# Mutating a minibinder against a Caminibacter mediatlanticus HTH crp-type protein

The target is the HTH crp-type domain-containing protein from Caminibacter mediatlanticus.

Target sequence: MRKSCRLKITSFPIEKIVNKDDLQKFPKINFKKGEIYYPEDIKLLLIEKGEAKVIFVHSDKEFILYYLKEGNFYVMHPQTYLEFKKDSTIYLLDPNQFNELYQNKDFANAILNSFTKIMMLEKEIIKELAFYECEQRIANFLLNITKNCIKDQNDNYILKKKLTVTEISNFIGVRRQTASKIFNQFIEEGIIEKKRGDLIIKNIKKLKEIVKS

Starting binder sequence: MDDFDNLTPGELFWEFIIYYHKFFDFALRAIIDRRDDDVDVDRLEDLYDDALDRVRRIDPRGPDDDDDRERLQRAFLDIIRDFLRALRRFLNR

Here is the predicted structure of the unmutated complex.
């Protein structure tokens, strides 16, 4: 079974989580691609349509935690903001609305499942930042995104989504220049390849060796 | 601070959300600032691993079966309570 990764957190269809009548009670906000949303207070949001980056901000640095898509829940909190990758629609829930919905078993199970996946990803982010050097962070990031890749006949993993070195650097908390240098080194060593905008991961074994080093 | 035994399951999970994100924000800020001695990351990892191991032992039937959903929810609430108490101690002093 496909697991969640930072590029894609798996989710349930919204109609299996919350009925339409309850959804109509919640504030609904539309966003255009590129818009930014800062929290004023803690609220739970549910992505109805579109896609967003969750960006952690501390001092003058930004760090992408993960992407959100349709059916993902997210808790807005002071150290983060959203930047929308597509035209998007969200619902906002306050604590009283959340508590009422939590009595519904389908909603409660969806929330528990969602936060378990988020906790797993965030544990890995903390571990990566605390213990891994830059090369290990990039190798580990590449291994994790294979969950969202197509596997070809030569055991290569192909990511069909465009992913820039700038985005990678922001996922792993490394300066863009440093990330670019390591990324180019991986290309020279035949570990990865860029072809017509696709990222191809060619040597999984070497990536695993790098993470363990 | 409210007694966790007086909260409904939804209220308890909401408190978990709040304290978890305070903790995550604190830990990540400390790591970014390279103040690793301000955060006991090994102890933190132990808390995560314990919680996740307990969840893995209860999964994998998931939300598609009413009995499995209720059992999973009860088990997860117990894990949340334990984790929240540990986080509260970690954050408060």
């Amino acid at each position: 079974m496909r697991k969640s990764c930072r590029l894609k957190i798996t989710s349930f269809p919204i109609e299996k989580i919350v009925n339409k009548d309850d959804l109509q009670k919640f504030p609904k906000i539309n966003f255009k691609k590129g818009e930014i949303y800062y929290p004023e207070d803690i609220k739970l949001l549910l992505i109805e349509k579109g896609e967003a980056k969750v960006i952690f901000v501390h001092s003058d640095k930004e760090f992408i935690l993960y992407y959100l898509k349709e059916g993902n829940f997210y808790v807005m909190h002071p150290q983060t903001y959203l930047e929308f990758k597509k035209d998007s629609t969200i619902y906002l829930l306050d604590p009283n609305q959340f508590n009422e919905l939590y009595q519904n078993k389908d909603f409660a199970n969806a929330i528990l499942n969602s936060f378990t996946k988020i906790m797993m990803l965030e544990k890995e982010i903390i571990k990566e930042l605390a213990f891994y050097e830059c090369e290990q962070r990039i190798a580990n990031f590449l291994l994790n995104i294979t969950k969202n890749c197509i596997k070809d006949q030569n055991d290569n993993y192909i990511l069909k989504k465009k992913l820039t070195v700038t985005e990678i650097s922001n996922f792993i908390g490394v300066r863009r220049q440093t990330a670019s240098k390591i990324f180019n080194q991986f290309i020279e060593e035949g570990i990865i390849e860029k072809k017509r905008g696709d990222l191809i991961i060619k040597n999984i074994k070497k990536l695993k060796e790098i993470v363990k080093s | 601070m409210d007694d966790f035994d007086n909260l409904t399951p939804g209220e308890l999970f909401w408190e978990f959300i709040i304290y978890y994100h305070k903790f995550f924000d604190f830990a990540l800020r400390a790591i970014i600032d390279r103040r690793d001695d301000d955060v006991d990351v090994d102890r933190l990892e132990d808390l995560y691993d314990d919680a996740l191991d307990r969840v893995r032992r209860i999964d994998p039937r998931g939300p598609d079966d009413d009995d499995d959903r209720e059992r999973l929810q009860r088990a997860f609430l117990d894990i949340i309570r334990d984790f929240l108490r540990a986080l509260r101690r970690f954050l408060n002093r």

Every structure and every effect on binding described here is predicted by computation, not measured.

## Round 1: D33->H and V55->G

In the binder's second helix, D33 lies against the target's H58 and hydrogen-bonds to it. V55, in the third helix, only grazes the target's T116.

The double mutant scores below the starting design, which remains the incumbent. H33 keeps the interactions with H58, but G55 makes no lasting contact, and the binder's E45 loses its salt bridge to the target's K127. Glycine may loosen the helix, though the two mutations cannot be judged separately.

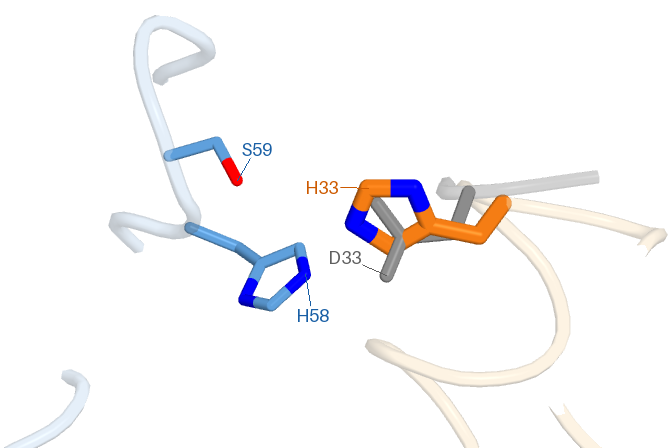
D33->H beside the target's H58 and S59, with the old side chain gray, the new one orange and target residues blue. Throughout, dashed lines are the polar contacts of just the one model drawn; only those that persist from model to model count as bonds in the text.

## Round 2: L28->T and Y48->L

L28, in the second helix, rests on the target's F56 and L129. Y48, in the third, spans the target's M119, K123 and I126.

The result is about level with the incumbent, and neither mutation is kept. T28 retains F56 and trades L129 for F63, while L48 reaches only K123. The contacts do not explain why these smaller side chains are tolerated together.

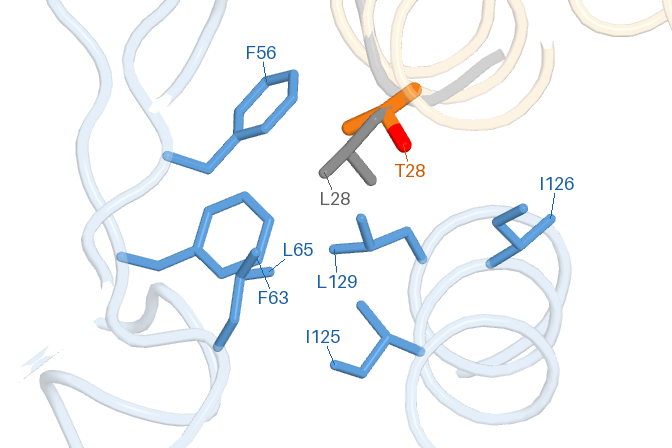
L28->T among the target's F56, F63, L65, I125, I126 and L129.

## Round 3: E70->D and F83->R

Both positions lie in the binder's fourth helix. E70 forms a salt bridge with the target's K105, and F83 leans on the target's M119.

This pair scores below the incumbent. Neither new residue holds a contact with the target. Aspartate may be too short to reach K105, and charged arginine is a poor substitute for an aromatic ring beside methionine. Either loss could matter.

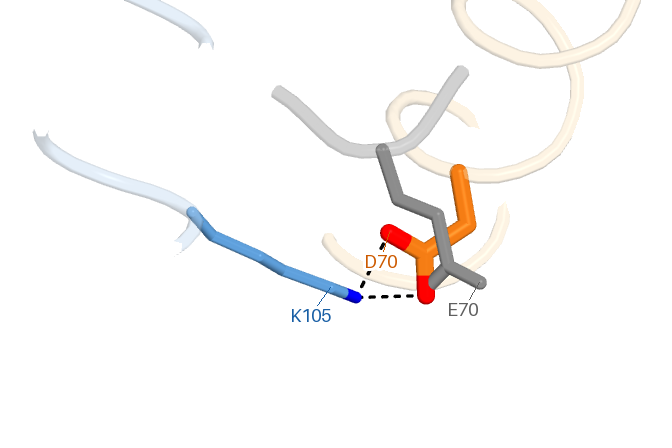
E70->D near the target's K105.

## Round 4: H21->N

H21, midway along the second helix, touches the target's V75, H77 and F115.

The score is essentially unchanged, so the incumbent stays. N21 touches only H77, while the binder's W14 picks up V75. That compensation may be why the histidine ring is dispensable here.

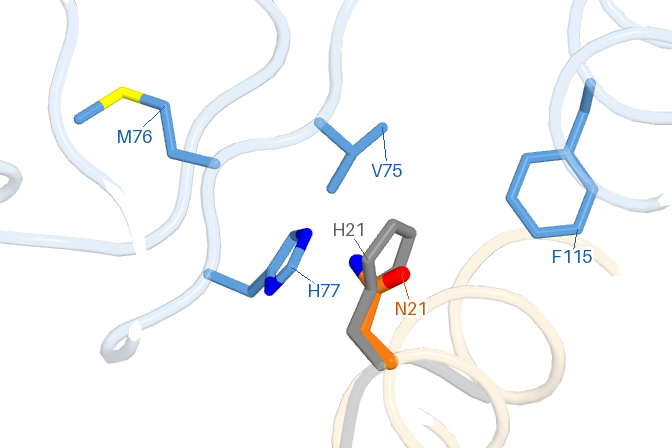
H21->N with the target's V75, M76, H77 and F115.

## Round 5: F13->K and R69->K

F13, early in the second helix, nestles among the target's F98, Y102, I111, L112 and F115. R69, in the fourth helix, pairs its charge with the target's D106.

The mutant scores below the incumbent. K13 still meets F98, Y102 and I111 but gives up L112 and F115, and K69 has no persistent partner. A new hydrogen bond from the binder's H21 to the target's E122 does not make up the difference. Placing a charge in a hydrophobic patch is a plausible cost, although the lost salt bridge may contribute.

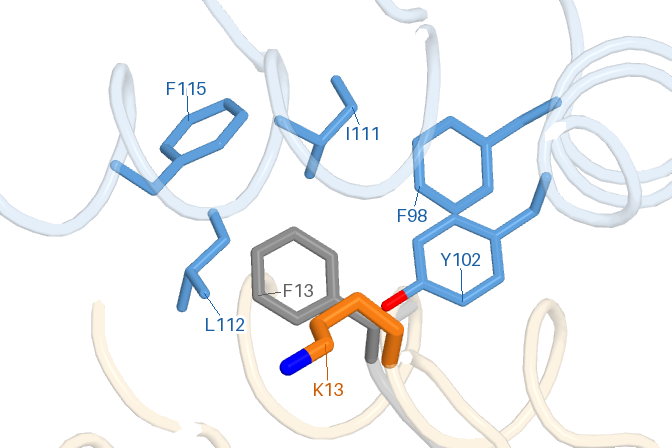
F13->K amid the target's F98, Y102, I111, L112 and F115.

## Round 6: E45->I

E45, in the third helix, makes a salt bridge with the target's K127.

Isoleucine scores above the incumbent, and this design takes its place. I45 lies against both K123 and K127 of the target. Lysine carries a long hydrocarbon stem beneath its charge, and covering those stems is probably worth more here than an ion pair that competes with water.

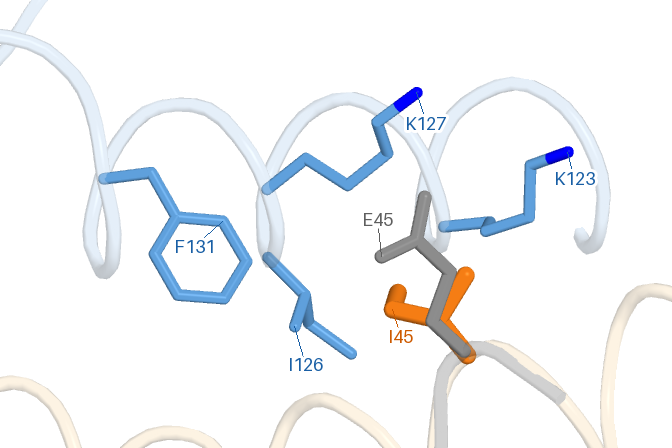
E45->I next to the target's K123, I126, K127 and F131.

## Round 7: P60->R and F76->I

P60, in a binder loop, and F76, in the fourth helix, both touch the target's L112.

The pair scores on a par with the incumbent and is not carried forward. I76 maintains the contact with L112, while R60 instead hydrogen-bonds to the target's N109 and N113. The polar gains may simply offset the lost proline packing.

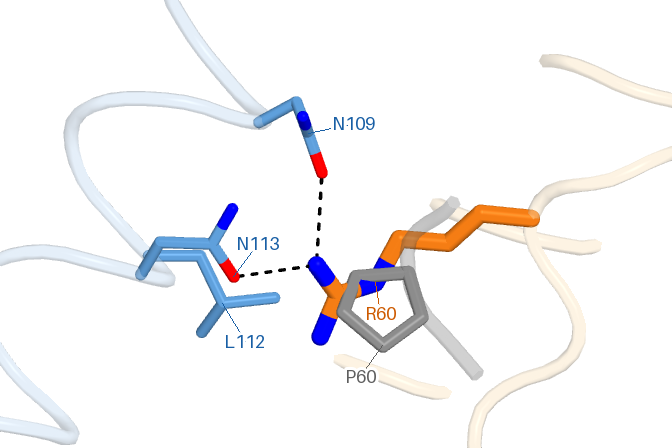
P60->R near the target's N109, L112 and N113.

## Round 8: H21->N and L72->H

H21 again starts against the target's V75, H77 and F115. L72, in the fourth helix, has no stable contact with the target.

Together the mutations score above the incumbent, and both join I45 in the new one. N21 hydrogen-bonds to H77, and H72 both packs against the target's Y102 and hydrogen-bonds to it. The binder's I58 and P63 gain the target's L112 and Q103 respectively, while its F76 leaves L112.

Because H21->N alone was neutral in round 4, H72 is a tempting explanation. That test preceded I45, however, and lacked the hydrogen bond from N21, so the credit stays with the pair.

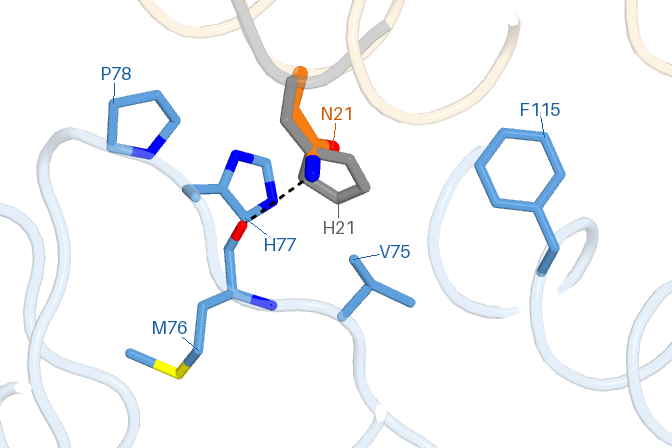
H21->N beside the target's V75, M76, H77, P78 and F115.

## Round 9: Y20->W and F24->H

These residues sit a turn apart in the second helix. Y20 covers the target's F115 and M119 and hydrogen-bonds to E122. F24 contacts the target's L65, H77, E122 and I126.

The combination scores below the incumbent. W20 reproduces the tyrosine's interactions, but H24 loses L65 and H77. Nearby contacts also shift, with the binder's L28 moving from the target's L129 to I126. The smaller, more polar histidine may fill its site poorly, though a cost from the bulkier tryptophan cannot be excluded.

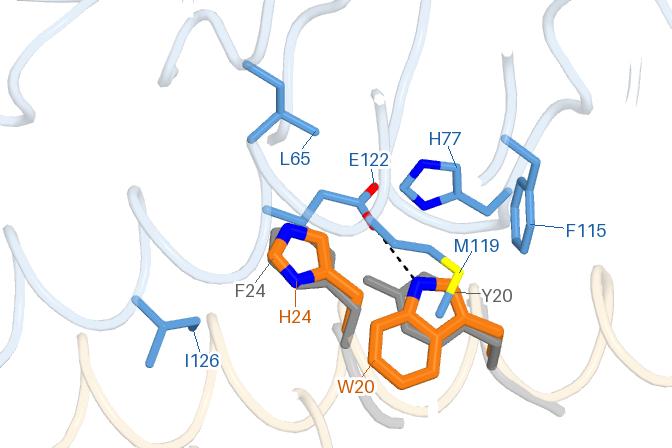
F24->H and Y20->W with the target's L65, H77, F115, M119, E122 and I126.

## Round 10: W14->F and D49->Q

W14, in the second helix, lies across the target's I42, K43, L44, P95 and F98. D49, in the third, forms a salt bridge with the target's K123.

This design scores far below the incumbent. F14 exchanges L44 for V75, and Q49 offers K123 only a neutral hydrogen bond. The binder's I32, P60 and P63 also lose contacts. A smaller ring and a missing charge could each weaken predicted binding, and this round does not separate them.

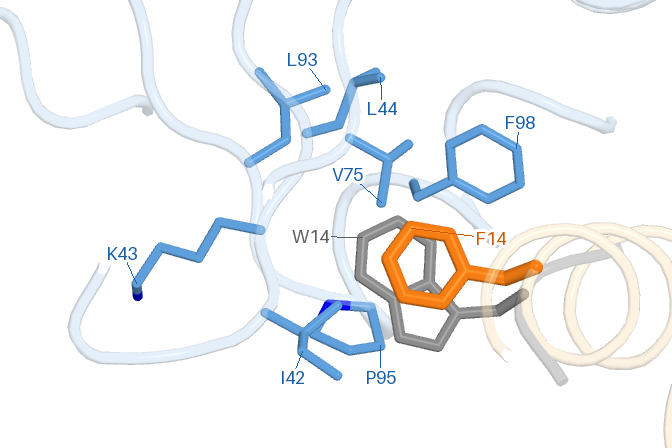
W14->F among the target's I42, K43, L44, V75, L93, P95 and F98.

## Round 11: A51->M

A51, in the third helix, just brushes the target's M119.

The score falls far below the incumbent's. M51 does pack against M119, but the binder's L52 and V55 lose the target's T116, and its I58 loses L112. The longer side chain probably acts as a wedge, making one local contact while lifting the rest of the helix away.

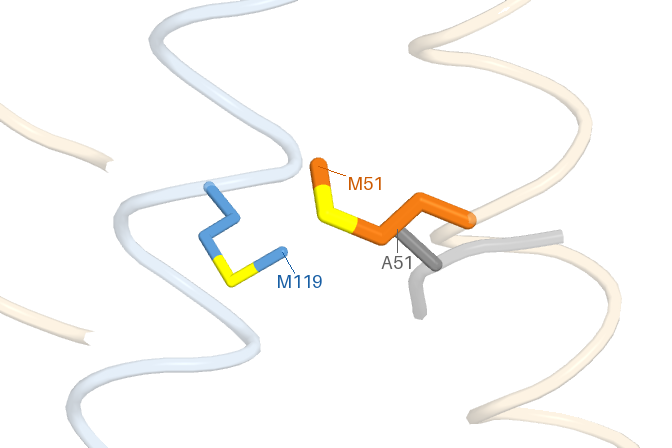
A51->M facing the target's M119.

## Round 12: L44->A and L52->V

Both residues belong to the third helix. L44 is in marginal contact with the target's I126, whereas L52 sits against the target's T116, M119 and M120.

The trimmed design scores far below the incumbent. A44 has no enduring contact, and V52 only skims the two methionines. The binder's F13, I32 and V41 lose contacts too, although F76 regains the target's L112. Valine seems too short for this site, and removing L44 may also disturb the binder's own packing.

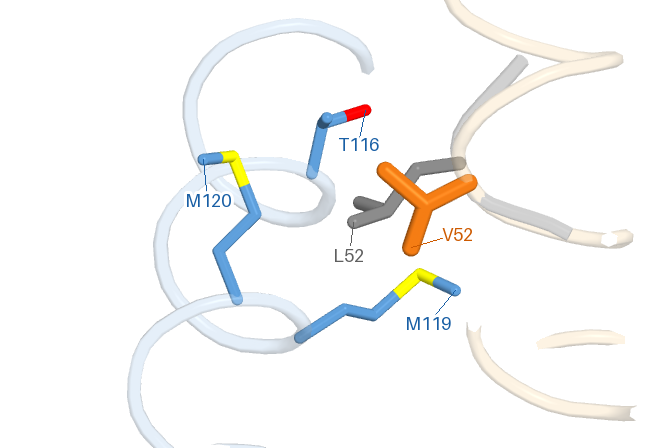
L52->V near the target's T116, M119 and M120.

## Round 13: E11->Q and A27->V

In the second helix, E11 has a backbone hydrogen bond with the target's N99, and A27 scarcely reaches the target's I126.

The score hardly moves, and the incumbent is retained. Q11 preserves the hydrogen bond and adds packing on N99, V27 settles against I126, and the binder's D42 meets the target's F131. These extra contacts bring no evident benefit, for reasons the structure leaves unclear.

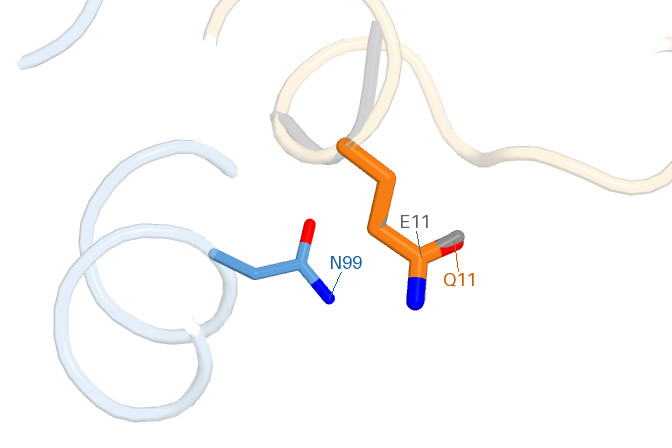
E11->Q beside the target's N99.

## Round 14: D49->N

The binder's D49 pairs with the positive charge of the target's K123.

Asparagine scores below the incumbent. N49 is nearly the same size and still hydrogen-bonds to K123, but the salt bridge is gone, as are some contacts from the binder's I32, V55 and I58. Together with the glutamine in round 10, this suggests that the negative charge itself matters.

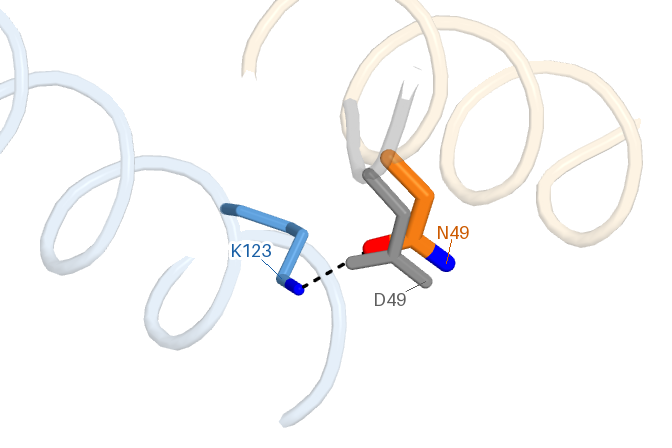
D49->N opposite the target's K123.

## Round 15: I45->V

I45 of the binder lies against the target's K123 and K127.

Though only one carbon is removed, the mutant scores far below the incumbent. V45 keeps K127 but loses K123. Farther along, the binder's L52, I58 and P60 shed contacts, while F76 returns to the target's L112. Like the original glutamate, valine engages only K127, so the advantage of isoleucine probably lies in reaching both lysines.

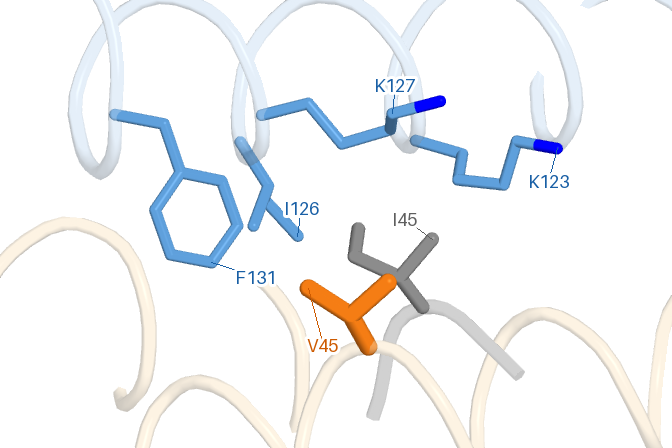
I45->V with the target's K123, I126, K127 and F131.

## Round 16: Y48->L

The binder's Y48 stretches over the target's M119, K123 and I126.

On its own, this mutation scores below the incumbent. L48 retains K123 and I126 but misses M119. The binder's L28 and R34 gain contacts, while V55 and P63 lose some and H72 forfeits its hydrogen bond to the target's Y102. Leucine also missed M119 in round 2, where the result was neutral alongside L28->T in an earlier design. The value of the ring therefore seems to depend on its surroundings.

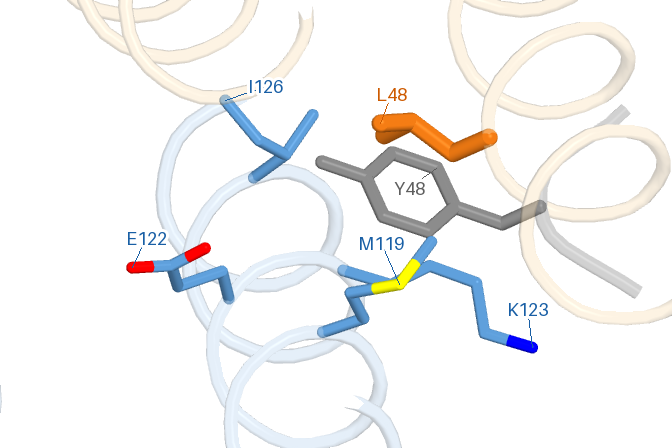
Y48->L among the target's M119, E122, K123 and I126.

## What the target wants from a binder

The best design is the incumbent from round 8, carrying H21->N, E45->I and L72->H. It scores far above the starting design, and its interface is predicted with confidence.

Final binder sequence: MDDFDNLTPGELFWEFIIYYNKFFDFALRAIIDRRDDDVDVDRLIDLYDDALDRVRRIDPRGPDDDDDRERHQRAFLDIIRDFLRALRRFLNR

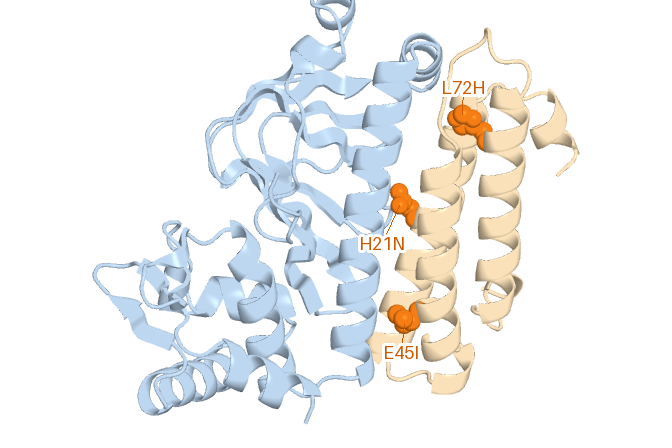
The whole final complex, with the target pale blue, the binder pale orange and the side chains that differ from the start as orange spheres.

The predictions favor a largely hydrophobic face built from the binder's second and third helices. On the second, aromatic F13, W14 and F24 cover target patches around F115, P95 and L65 respectively, although each was replaced only alongside another mutation. On the third, the preference is for isoleucine at 45 across the target's K123 and K127, tyrosine at 48 reaching M119, a small residue at 51, and probably a full-length leucine at 52.

Polar residues are favored where they have a specific partner. The binder's D49 appears to need its charge for the target's K123, while N21 and H72, beneficial as a pair, hydrogen-bond to the target's H77 and Y102.

The predictions argue against shortening I45, neutralizing D49 or crowding position 51, and more tentatively against charges in place of F13 or F83 and glycine at 55. An added contact is no guarantee of stronger predicted binding, especially if neighboring residues lose their hold on the target.